# Exploring a nanobody interface with an archaeal DUF1922 protein

The target is a small DUF1922 domain-containing protein from Archaea, and the sequence here may be a single domain of it.

Target sequence: MTEKERFWIIKCPRCHTHQIADSRNKSKTCSQCSRRFEILDLPILASAKDAREARAIVAELKMPRTTLSEPKVI

The binder is a nanobody of 124 residues, numbered sequentially along its chain rather than by an antibody scheme.

Starting design: QVQLQESGGGLVQAGGSLRLSCTVSGRTFSYHIMGWFRQAAGKGREFVAAMSGLGDTTYHTDSVKGRFTISKDSAKNTMYLQMNSLKPEDTAVYYCAHDVVLRARTGEFTATNWGQGTQVTVSS

Predicted structure:
């Protein structure tokens, strides 16, 4: 039996903003650029069982990337 | 850049067990879907198991369900595949993958970033 988590993390196909989609819906309107798109046509990048987890995933994906290791001087 | 290093493959008798490991390094988000794929000689690469980014939900292909268990240790940035009750048909090169995506229309998992693979050979 294949389990399906309630929430999917996707990118808007126009502006590439990470967004949370309800896995039971067919479409979503991008909150950033207003493009309406079909969820089933997009790659699902991550999934979560509840909205709290989905929000945590998106928040992490939006954080500026930082590294604790310093690069070697070129 | 994400780097993947697989280990744990080998030769085992039917009915035996192996545990595969995949160490992920580089700039990674712990929330990506990660998984295992395998490729038997003369066949295409097929999905084996995946886990959600937070690790609470796992997916297994029907032929391994109940025998294989995917897990991870986030502190070590390592994913595992525990393979029990191995059968000769499980013989394949096993690949770990990061940035696994689910194709919702078909229910398929796909990936573009793989490790080098580790050979698992199950003899009768």
């Amino acid at each position: 039996m294949t389990e399906k988590e309630r929430f999917w993390i996707i990118k808007c196909p126009r502006c590439h903003t990470h967004q949370i989609a309800d896995s039971r819906n067919k479409s979503k309107t991008c909150s950033q650029c207003s493009r309406r798109f079909e969820i089933l046509d997009l790659p699902i990048l991550a999934s979560a069982k509840d909205a709290r987890e989905a929000r945590a995933i998106v928040a992490e994906l939006k954080m500026p990337r930082t590294t604790l290791s310093e690069p070697k001087v070129i | 850049q994400v780097q993947l290093q697989e280990s744990g493959g080998g030769l085992v008798q039917a009915g035996g067990s192996l545990r595969l490991s995949c160490t992920v390094s580089g700039r990674t988000f712990s929330y990506h879907i990660m998984g295992w794929f395998r490729q038997a000689a003369g066949k295409g690469r097929e999905f084996v198991a995946a886990m959600s980014g937070l690790g609470d939900t796992t997916y297994h292909t029907d032929s391994v369900k109940g025998r294989f268990t995917i897990s991870k240790d986030s502190a070590k940035n390592t994913m595992y595949l525990q393979m029990n009750s191995l059968k000769p048909e499980d013989t394949a090169v096993y690949y770990c993958a990061h940035d696994v995506v689910l194709r919702a229309r078909t229910g398929e998992f796909t990936a573009t970033n793989w490790g080098q693979g580790t050979q698992v050979t199950v003899s009768s």

The site spans several parts of the target. The binder's CDR3 loop lies against target Trp8 and the stretch from Leu40 to Ile44, CDR1 meets the helix carrying target Ile57 and Glu60, and CDR2 reaches target Glu5, Lys49 and Glu53.

All structures and binding changes here are computed predictions, not experimental observations. Each variant makes substitutions in the running best, initially the starting design, and is compared with it.

## Thr57→Leu

There is reason to expect that Thr57→Leu makes binding neither stronger nor weaker. In CDR2, threonine hydrogen-bonds to target Glu5 and rests against it. Leucine cannot make that bond but lies along target Glu3, Lys4 and Glu5, and this broader contact may compensate. The pose shifts, binder Leu102 leaves target Trp8, and the substitution is not kept.

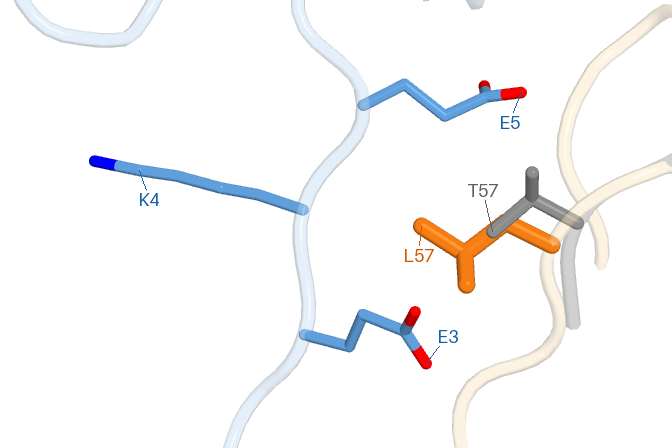
Thr57→Leu beside target Glu3, Lys4 and Glu5, with the old side chain in gray, the new one in orange and target residues in blue. Only one of the repeated predictions is pictured each time, with dashes for its possible hydrogen bonds; only those that persist from model to model count as bonds in the text.

## Tyr31→Gly/Leu102→Asn

Were the binder to take on Tyr31→Gly/Leu102→Asn, the predicted result would be a loss of binding. Binder Tyr31 covers target Ile57 and Glu60, while binder Leu102 sits against target Trp8 and Ile44 and shares a backbone hydrogen bond with the latter. Both substitutions remove nonpolar surface. The variant cannot be placed reliably on the target, and their separate effects are unresolved here.

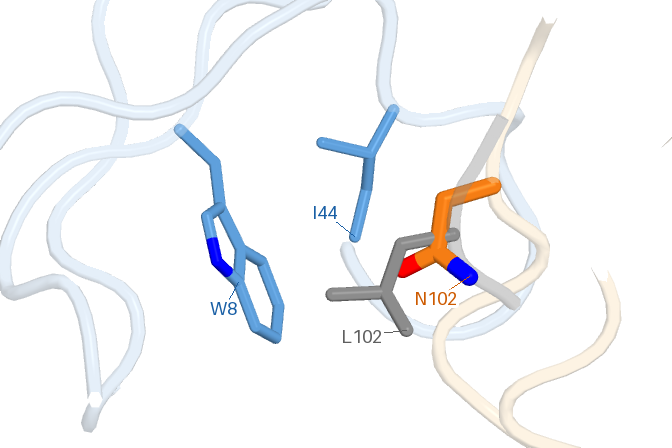
Leu102→Asn with target Trp8 and Ile44.

## Arg27→Ala

Predicted affinity after Arg27→Ala stands about level with that of the running best. This CDR1 arginine lies near the similarly charged target Arg65, which alanine only grazes. Removing the apparent repulsion brings no clear gain, so arginine stays.

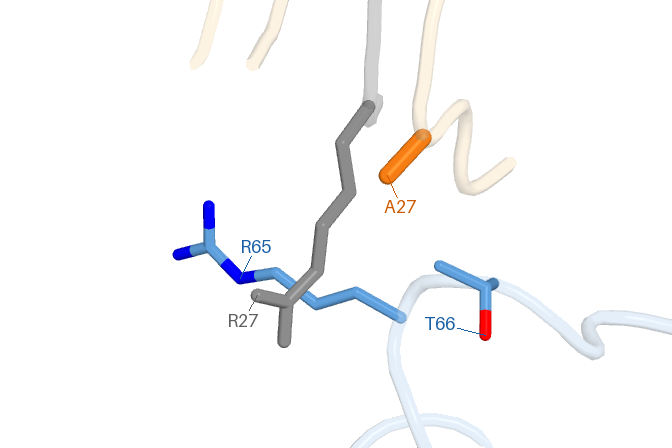
Arg27→Ala near target Arg65 and Thr66.

## Leu102→Asn

Grafting Leu102→Asn alone onto the running best is predicted to loosen its grip. Again no dependable pose emerges, so this substitution does harm even with binder Tyr31 intact. Asparagine is close to leucine in size, but its polar amide probably suits the hydrophobic target Trp8 and Ile44 poorly.

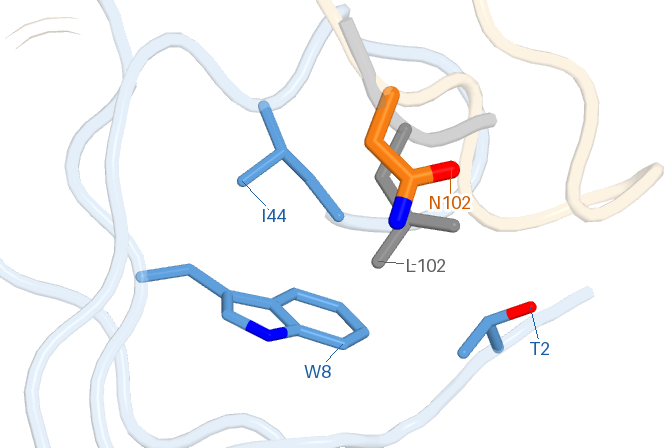
Leu102→Asn with target Thr2, Trp8 and Ile44.

## Leu54→Ser/Leu102→Phe

The complex bearing Leu54→Ser/Leu102→Phe is predicted to be tighter, and this variant becomes the running best. In CDR2, serine gives up leucine's packing against target Glu53 and Ile57, merely brushing target Glu5 and Glu53. Phenylalanine preserves the contacts with target Trp8 and Ile44, including the backbone bond.

Nearby, binder Ala104 and Arg105 gain backbone hydrogen bonds to target Leu40, and binder Arg103 meets target Asp41. The aromatic ring may seat CDR3 better, although neither substitution is tested alone.

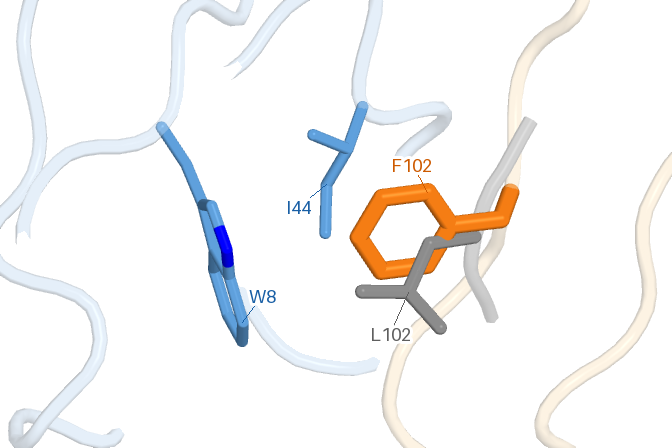
Leu102→Phe with target Trp8 and Ile44.

## His32→Tyr

The sequence containing His32→Tyr is expected to bind about as tightly as the running best. Histidine at this CDR1 position has no persistent target contact, whereas tyrosine hydrogen-bonds to target Arg65. Such a bond may do little more than replace one to water, and histidine is retained.

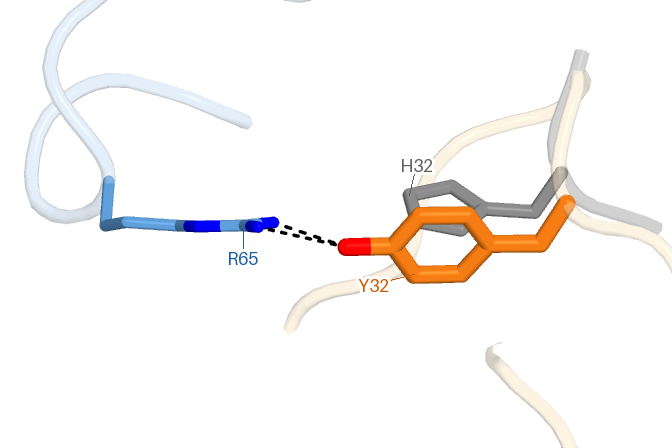
His32→Tyr with target Arg65.

## Ala104→Ile/Ala111→Ser

There is reason to expect that Ala104→Ile/Ala111→Ser weakens binding. In CDR3, isoleucine adds target Ile44 to alanine's contacts with Trp8 and Leu40, but loses the backbone bond to Leu40. Binder position 111 makes no lasting contact either way.

The pose shifts, and although binder Ser54 gains a hydrogen bond to target Glu5, binder Val101, Phe102 and Arg103 lose packing against target Ile44, Trp8 and Asp41, respectively. The branched side chain may crowd the loop, but the serine could also contribute.

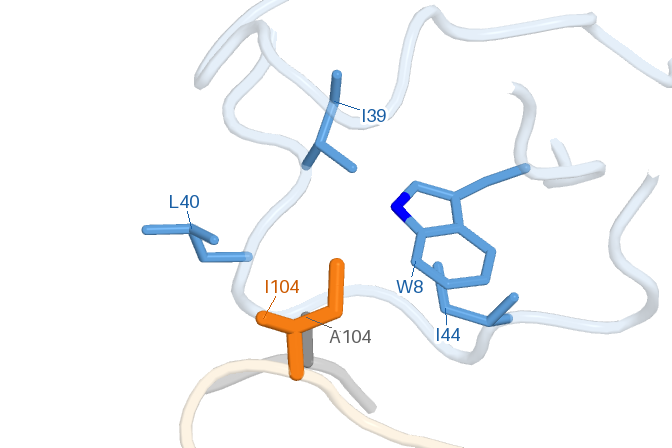
Ala104→Ile among target Trp8, Ile39, Leu40 and Ile44.

## Arg27→His/Ile33→Thr

Taking on Arg27→His/Ile33→Thr would bring a predicted loss of binding. Histidine scarcely reaches target Arg65, which arginine lay against. Isoleucine packs against target Ala46, while the smaller, more polar threonine only skims Leu45 and Ala46. CDR3 also loses packing against target Trp8, Asp41 and Ile44. Since binder position 27 tolerated alanine, suspicion falls on Ile33→Thr, without proof.

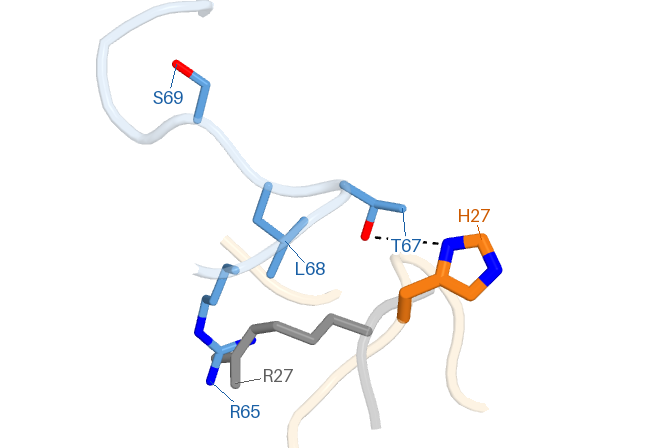
Arg27→His near target Arg65, Thr67, Leu68 and Ser69.

## Tyr31→Ile

Computed affinity after Tyr31→Ile is roughly that of the running best. Isoleucine keeps tyrosine's contacts with target Ile57 and Glu60 and adds Leu61, while binder Arg27 no longer sits near target Arg65. The helix apparently accepts an aliphatic side chain as readily as a ring, but the running best is unchanged.

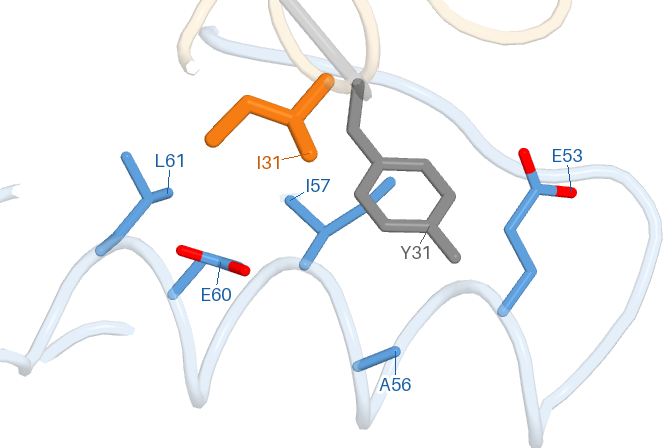
Tyr31→Ile beside target Ile57, Glu60 and Leu61.

## Ala104→Pro

Grafting Ala104→Pro onto the running best improves its predicted grip, and the substitution is carried forward. Proline keeps alanine's contacts with target Trp8 and Leu40 and adds Ile44. It has no backbone NH to donate, and the hydrogen bond to target Leu40 disappears. Binder His32 gains contact with target Leu61, while CDR3 sheds some packing against target Asp41 and Ile44.

Isoleucine reached the same target residues from this position, so contacts alone do not explain the gain. Proline's compact ring may fit better while stiffening the loop.

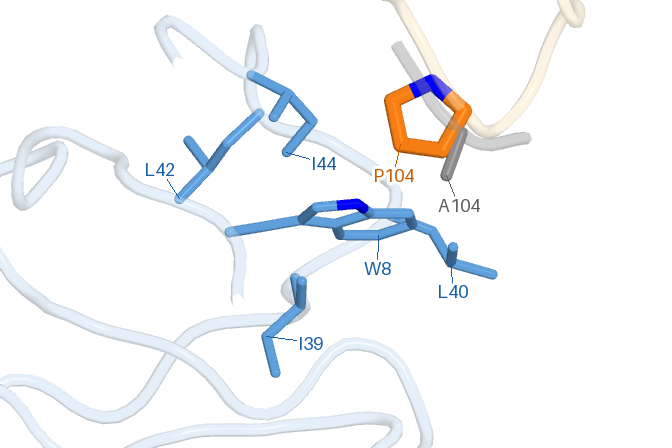
Ala104→Pro among target Trp8, Leu40 and Ile44.

## Arg105→Ile

The modelled complex bearing Arg105→Ile is likely looser than with the running best. Both side chains lie against target Leu40, and the isoleucine makes a backbone bond to it, but only arginine can form the salt bridge with target Asp41. Losing that charge pair at the edge of the CDR3 patch is the probable cost.

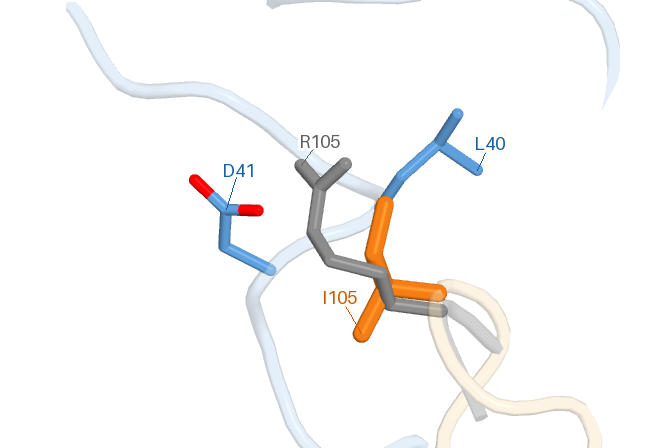
Arg105→Ile with target Leu40 and Asp41.

## Arg27→Ile

The sequence containing Arg27→Ile is predicted to bind with essentially unchanged tightness and is set aside. Arginine here rests against target Leu68, close to the positive Arg65. Isoleucine makes only glancing contact with target Leu68, and binder His32 leaves target Leu61. As with alanine, the position seems to contribute little in this arrangement.

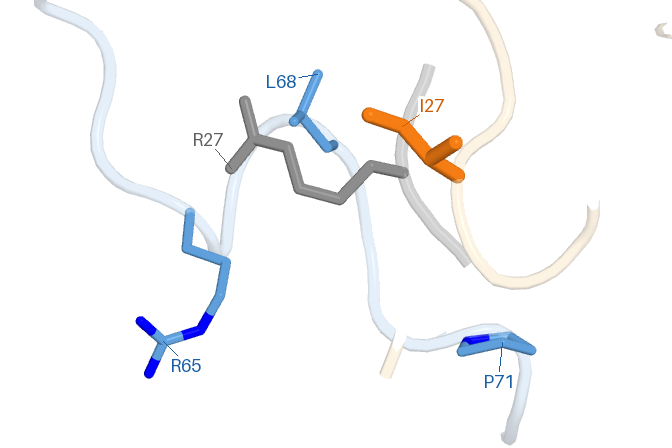
Arg27→Ile near target Arg65, Leu68 and Pro71.

## Thr57→Asn

There is reason to expect weaker binding from Thr57→Asn. Asparagine stays against target Glu5 but loses threonine's hydrogen bond to it. Binder Asp56 gains a salt bridge with target Lys49, and binder His32 loses target Leu61. Leucine also gave up the hydrogen bond without a clear penalty, so asparagine may suffer because it offers no wider packing in exchange.

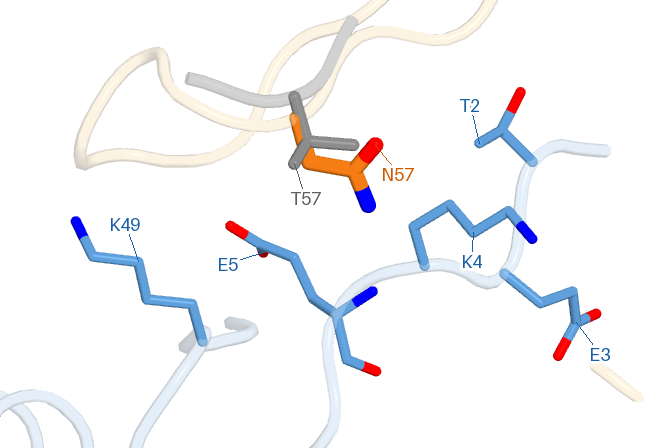
Thr57→Asn near target Glu3, Lys4, Glu5 and Lys49.

## Gly26→Val

Were the binder to adopt Gly26→Val, no clear change in binding would be expected. This CDR1 glycine has no regular partner, and valine just brushes target Thr66 and Leu68. Binder Arg27 gains a salt bridge with target Glu60 and contact with Met63, binder Thr28 meets target Glu60, and binder His32 leaves target Leu61. The rearrangement yields no net advantage, so glycine stays.

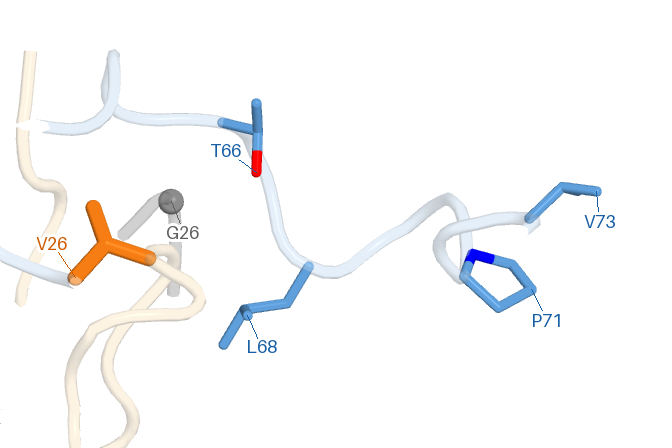
Gly26→Val near target Thr66, Leu68, Pro71 and Val73.

## Gly26→Phe/Phe109→Ile

Predicted affinity after Gly26→Phe/Phe109→Ile falls far below that of the running best. The new phenylalanine hardly engages target Leu68 and Pro71, and binder His32 again loses target Leu61. In CDR3, Phe109 packs against target Met1, a contact isoleucine does not sustain. That loss is a plausible cause, though a bulky ring replacing a flexible glycine could also strain CDR1.

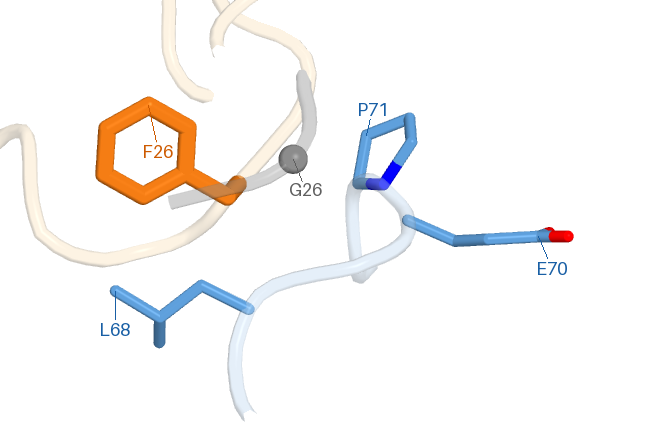
Gly26→Phe near target Leu68, Glu70 and Pro71, with the old binder laid onto the new pose.

## Tyr31→Ile/Asp99→Pro

Adding Tyr31→Ile/Asp99→Pro tightens the predicted grip, making this the running best. Isoleucine again extends tyrosine's contacts with target Ile57 and Glu60 to Leu61. Binder position 99, in CDR3, has no stable target contact before or after. Binder Arg27 gains a salt bridge and a hydrogen bond to target Glu60, the latter through the target's backbone, and binder His32 trades target Leu61 for a hydrogen bond to the Leu45 backbone.

Tyr31→Ile alone made little difference earlier, which suggests that proline helps by shaping the loops. That comparison predates binder Pro104, however, so the credit remains shared.

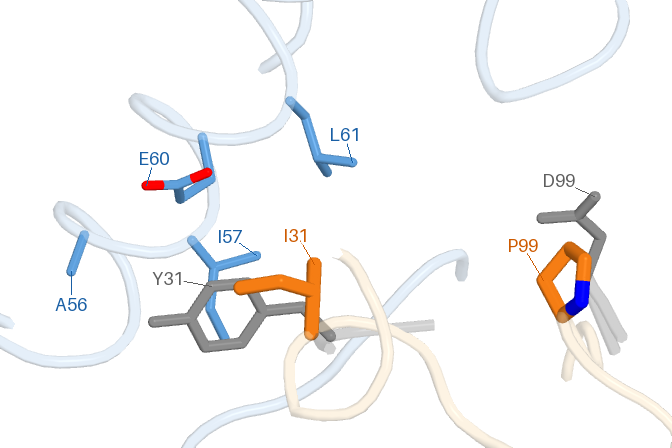
Tyr31→Ile/Asp99→Pro with target Ala56, Ile57, Glu60 and Leu61.

## Thr57→Glu/Phe102→Leu

The complex bearing Thr57→Glu/Phe102→Leu is predicted to be much looser. Glutamate replaces threonine's hydrogen bond to target Glu5 with a neighboring negative charge. Leucine keeps the backbone bond to target Ile44 but loses phenylalanine's packing against Met1, Trp8 and Ile44.

Binder Arg103 gains target Pro43, but binder Ile33, Ser52 and Tyr59 lose target Ala46, Glu5 and Met1, respectively. Charge repulsion and reduced hydrophobic contact may both contribute.

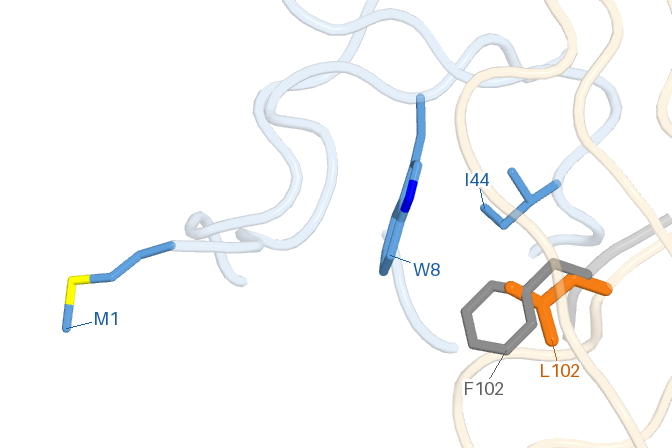
Phe102→Leu with target Met1, Trp8 and Ile44.

## Ile31→Lys/Pro104→Ile

The sequence containing Ile31→Lys/Pro104→Ile is expected to bind far more loosely. Lysine keeps target Ile57 and Glu60, adding a backbone-mediated hydrogen bond to the latter, but loses Leu61. Isoleucine at binder position 104 adds target Ile39 to proline's contacts. Binder Arg27 loses its bonds to target Glu60, and binder His32 and Ile33 rearrange around target Leu45.

Both variants with isoleucine at 104 fare badly, hinting that extra bulk does not replace proline's shape. Neither isolates it, and lysine's charge beside a hydrophobic patch may also be costly.

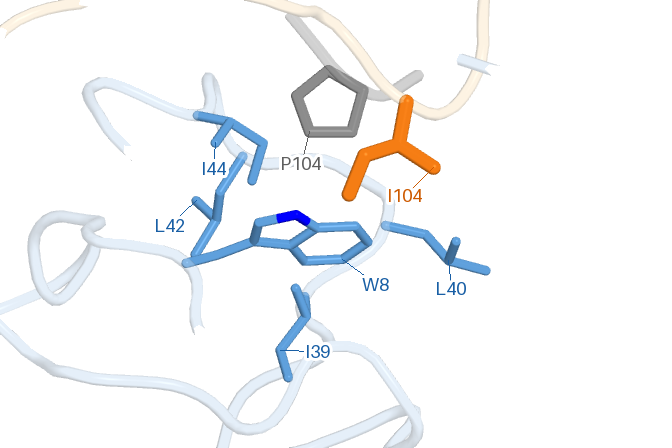
Pro104→Ile among target Trp8, Ile39, Leu40 and Ile44.

## Val101→Trp

There is reason to expect that Val101→Trp weakens binding. In CDR3, valine rests against target Pro43. Tryptophan also reaches target Leu45, as do binder His32 and Ile33 through new packing, but binder Phe102 loses target Met1. The large ring may disturb its neighbor, though the contacts do not fully account for the decline.

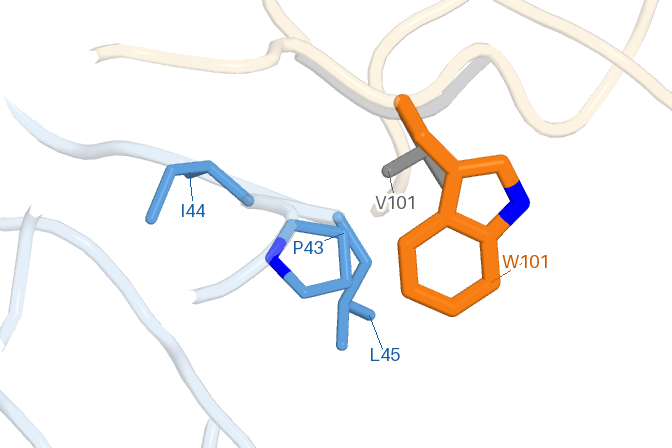
Val101→Trp with target Pro43, Ile44 and Leu45.

## What this target wants from a binder

The best design overall carries Tyr31→Ile/Leu54→Ser/Asp99→Pro/Ala104→Pro/Leu102→Phe. It is predicted to bind far better than the starting design, with a confidently modelled interface.

Final design: QVQLQESGGGLVQAGGSLRLSCTVSGRTFSIHIMGWFRQAAGKGREFVAAMSGSGDTTYHTDSVKGRFTISKDSAKNTMYLQMNSLKPEDTAVYYCAHPVVFRPRTGEFTATNWGQGTQVTVSS

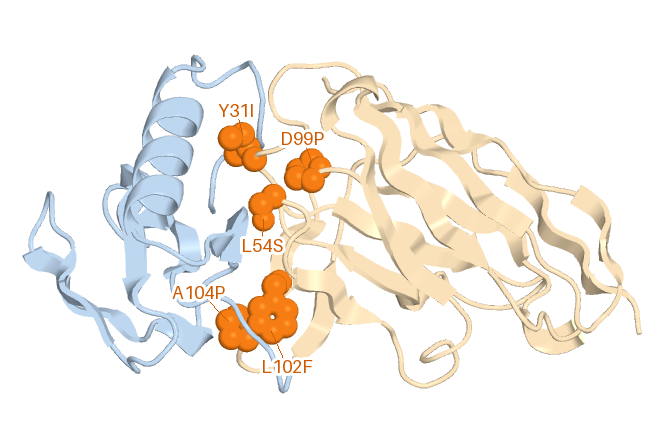
The final complex, with the target in pale blue, the binder in pale orange and side chains that differ from the start as orange spheres.

The predictions favor a hydrophobic CDR3 against target Met1, Trp8, Leu40, Pro43 and Ile44. On the binder, that means a modest side chain such as valine at 101, a nonpolar and probably aromatic one at 102, proline at 104 and, less certainly, phenylalanine at 109. Backbone hydrogen bonds to target Leu40 and Ile44 accompany this packing, and binder Arg105 supplies a positive partner for target Asp41.

Around that core, they favor nonpolar residues at binder positions 31 and 33, facing the target's helix and Ala46, and threonine at 57 beside target Glu5, with leucine tolerated. Binder Pro99 may help indirectly. Binder Arg27 and His32 make polar contacts in the final complex, but tolerated replacement in earlier designs.

The predictions argue against asparagine at binder position 102 or 57, tryptophan at 101 and an uncharged isoleucine at 105. Evidence from paired substitutions also cautions against isoleucine at 104, lysine at 31, threonine at 33 and an acidic side chain facing target Glu5. Additional contacts alone are a poor guide to predicted affinity.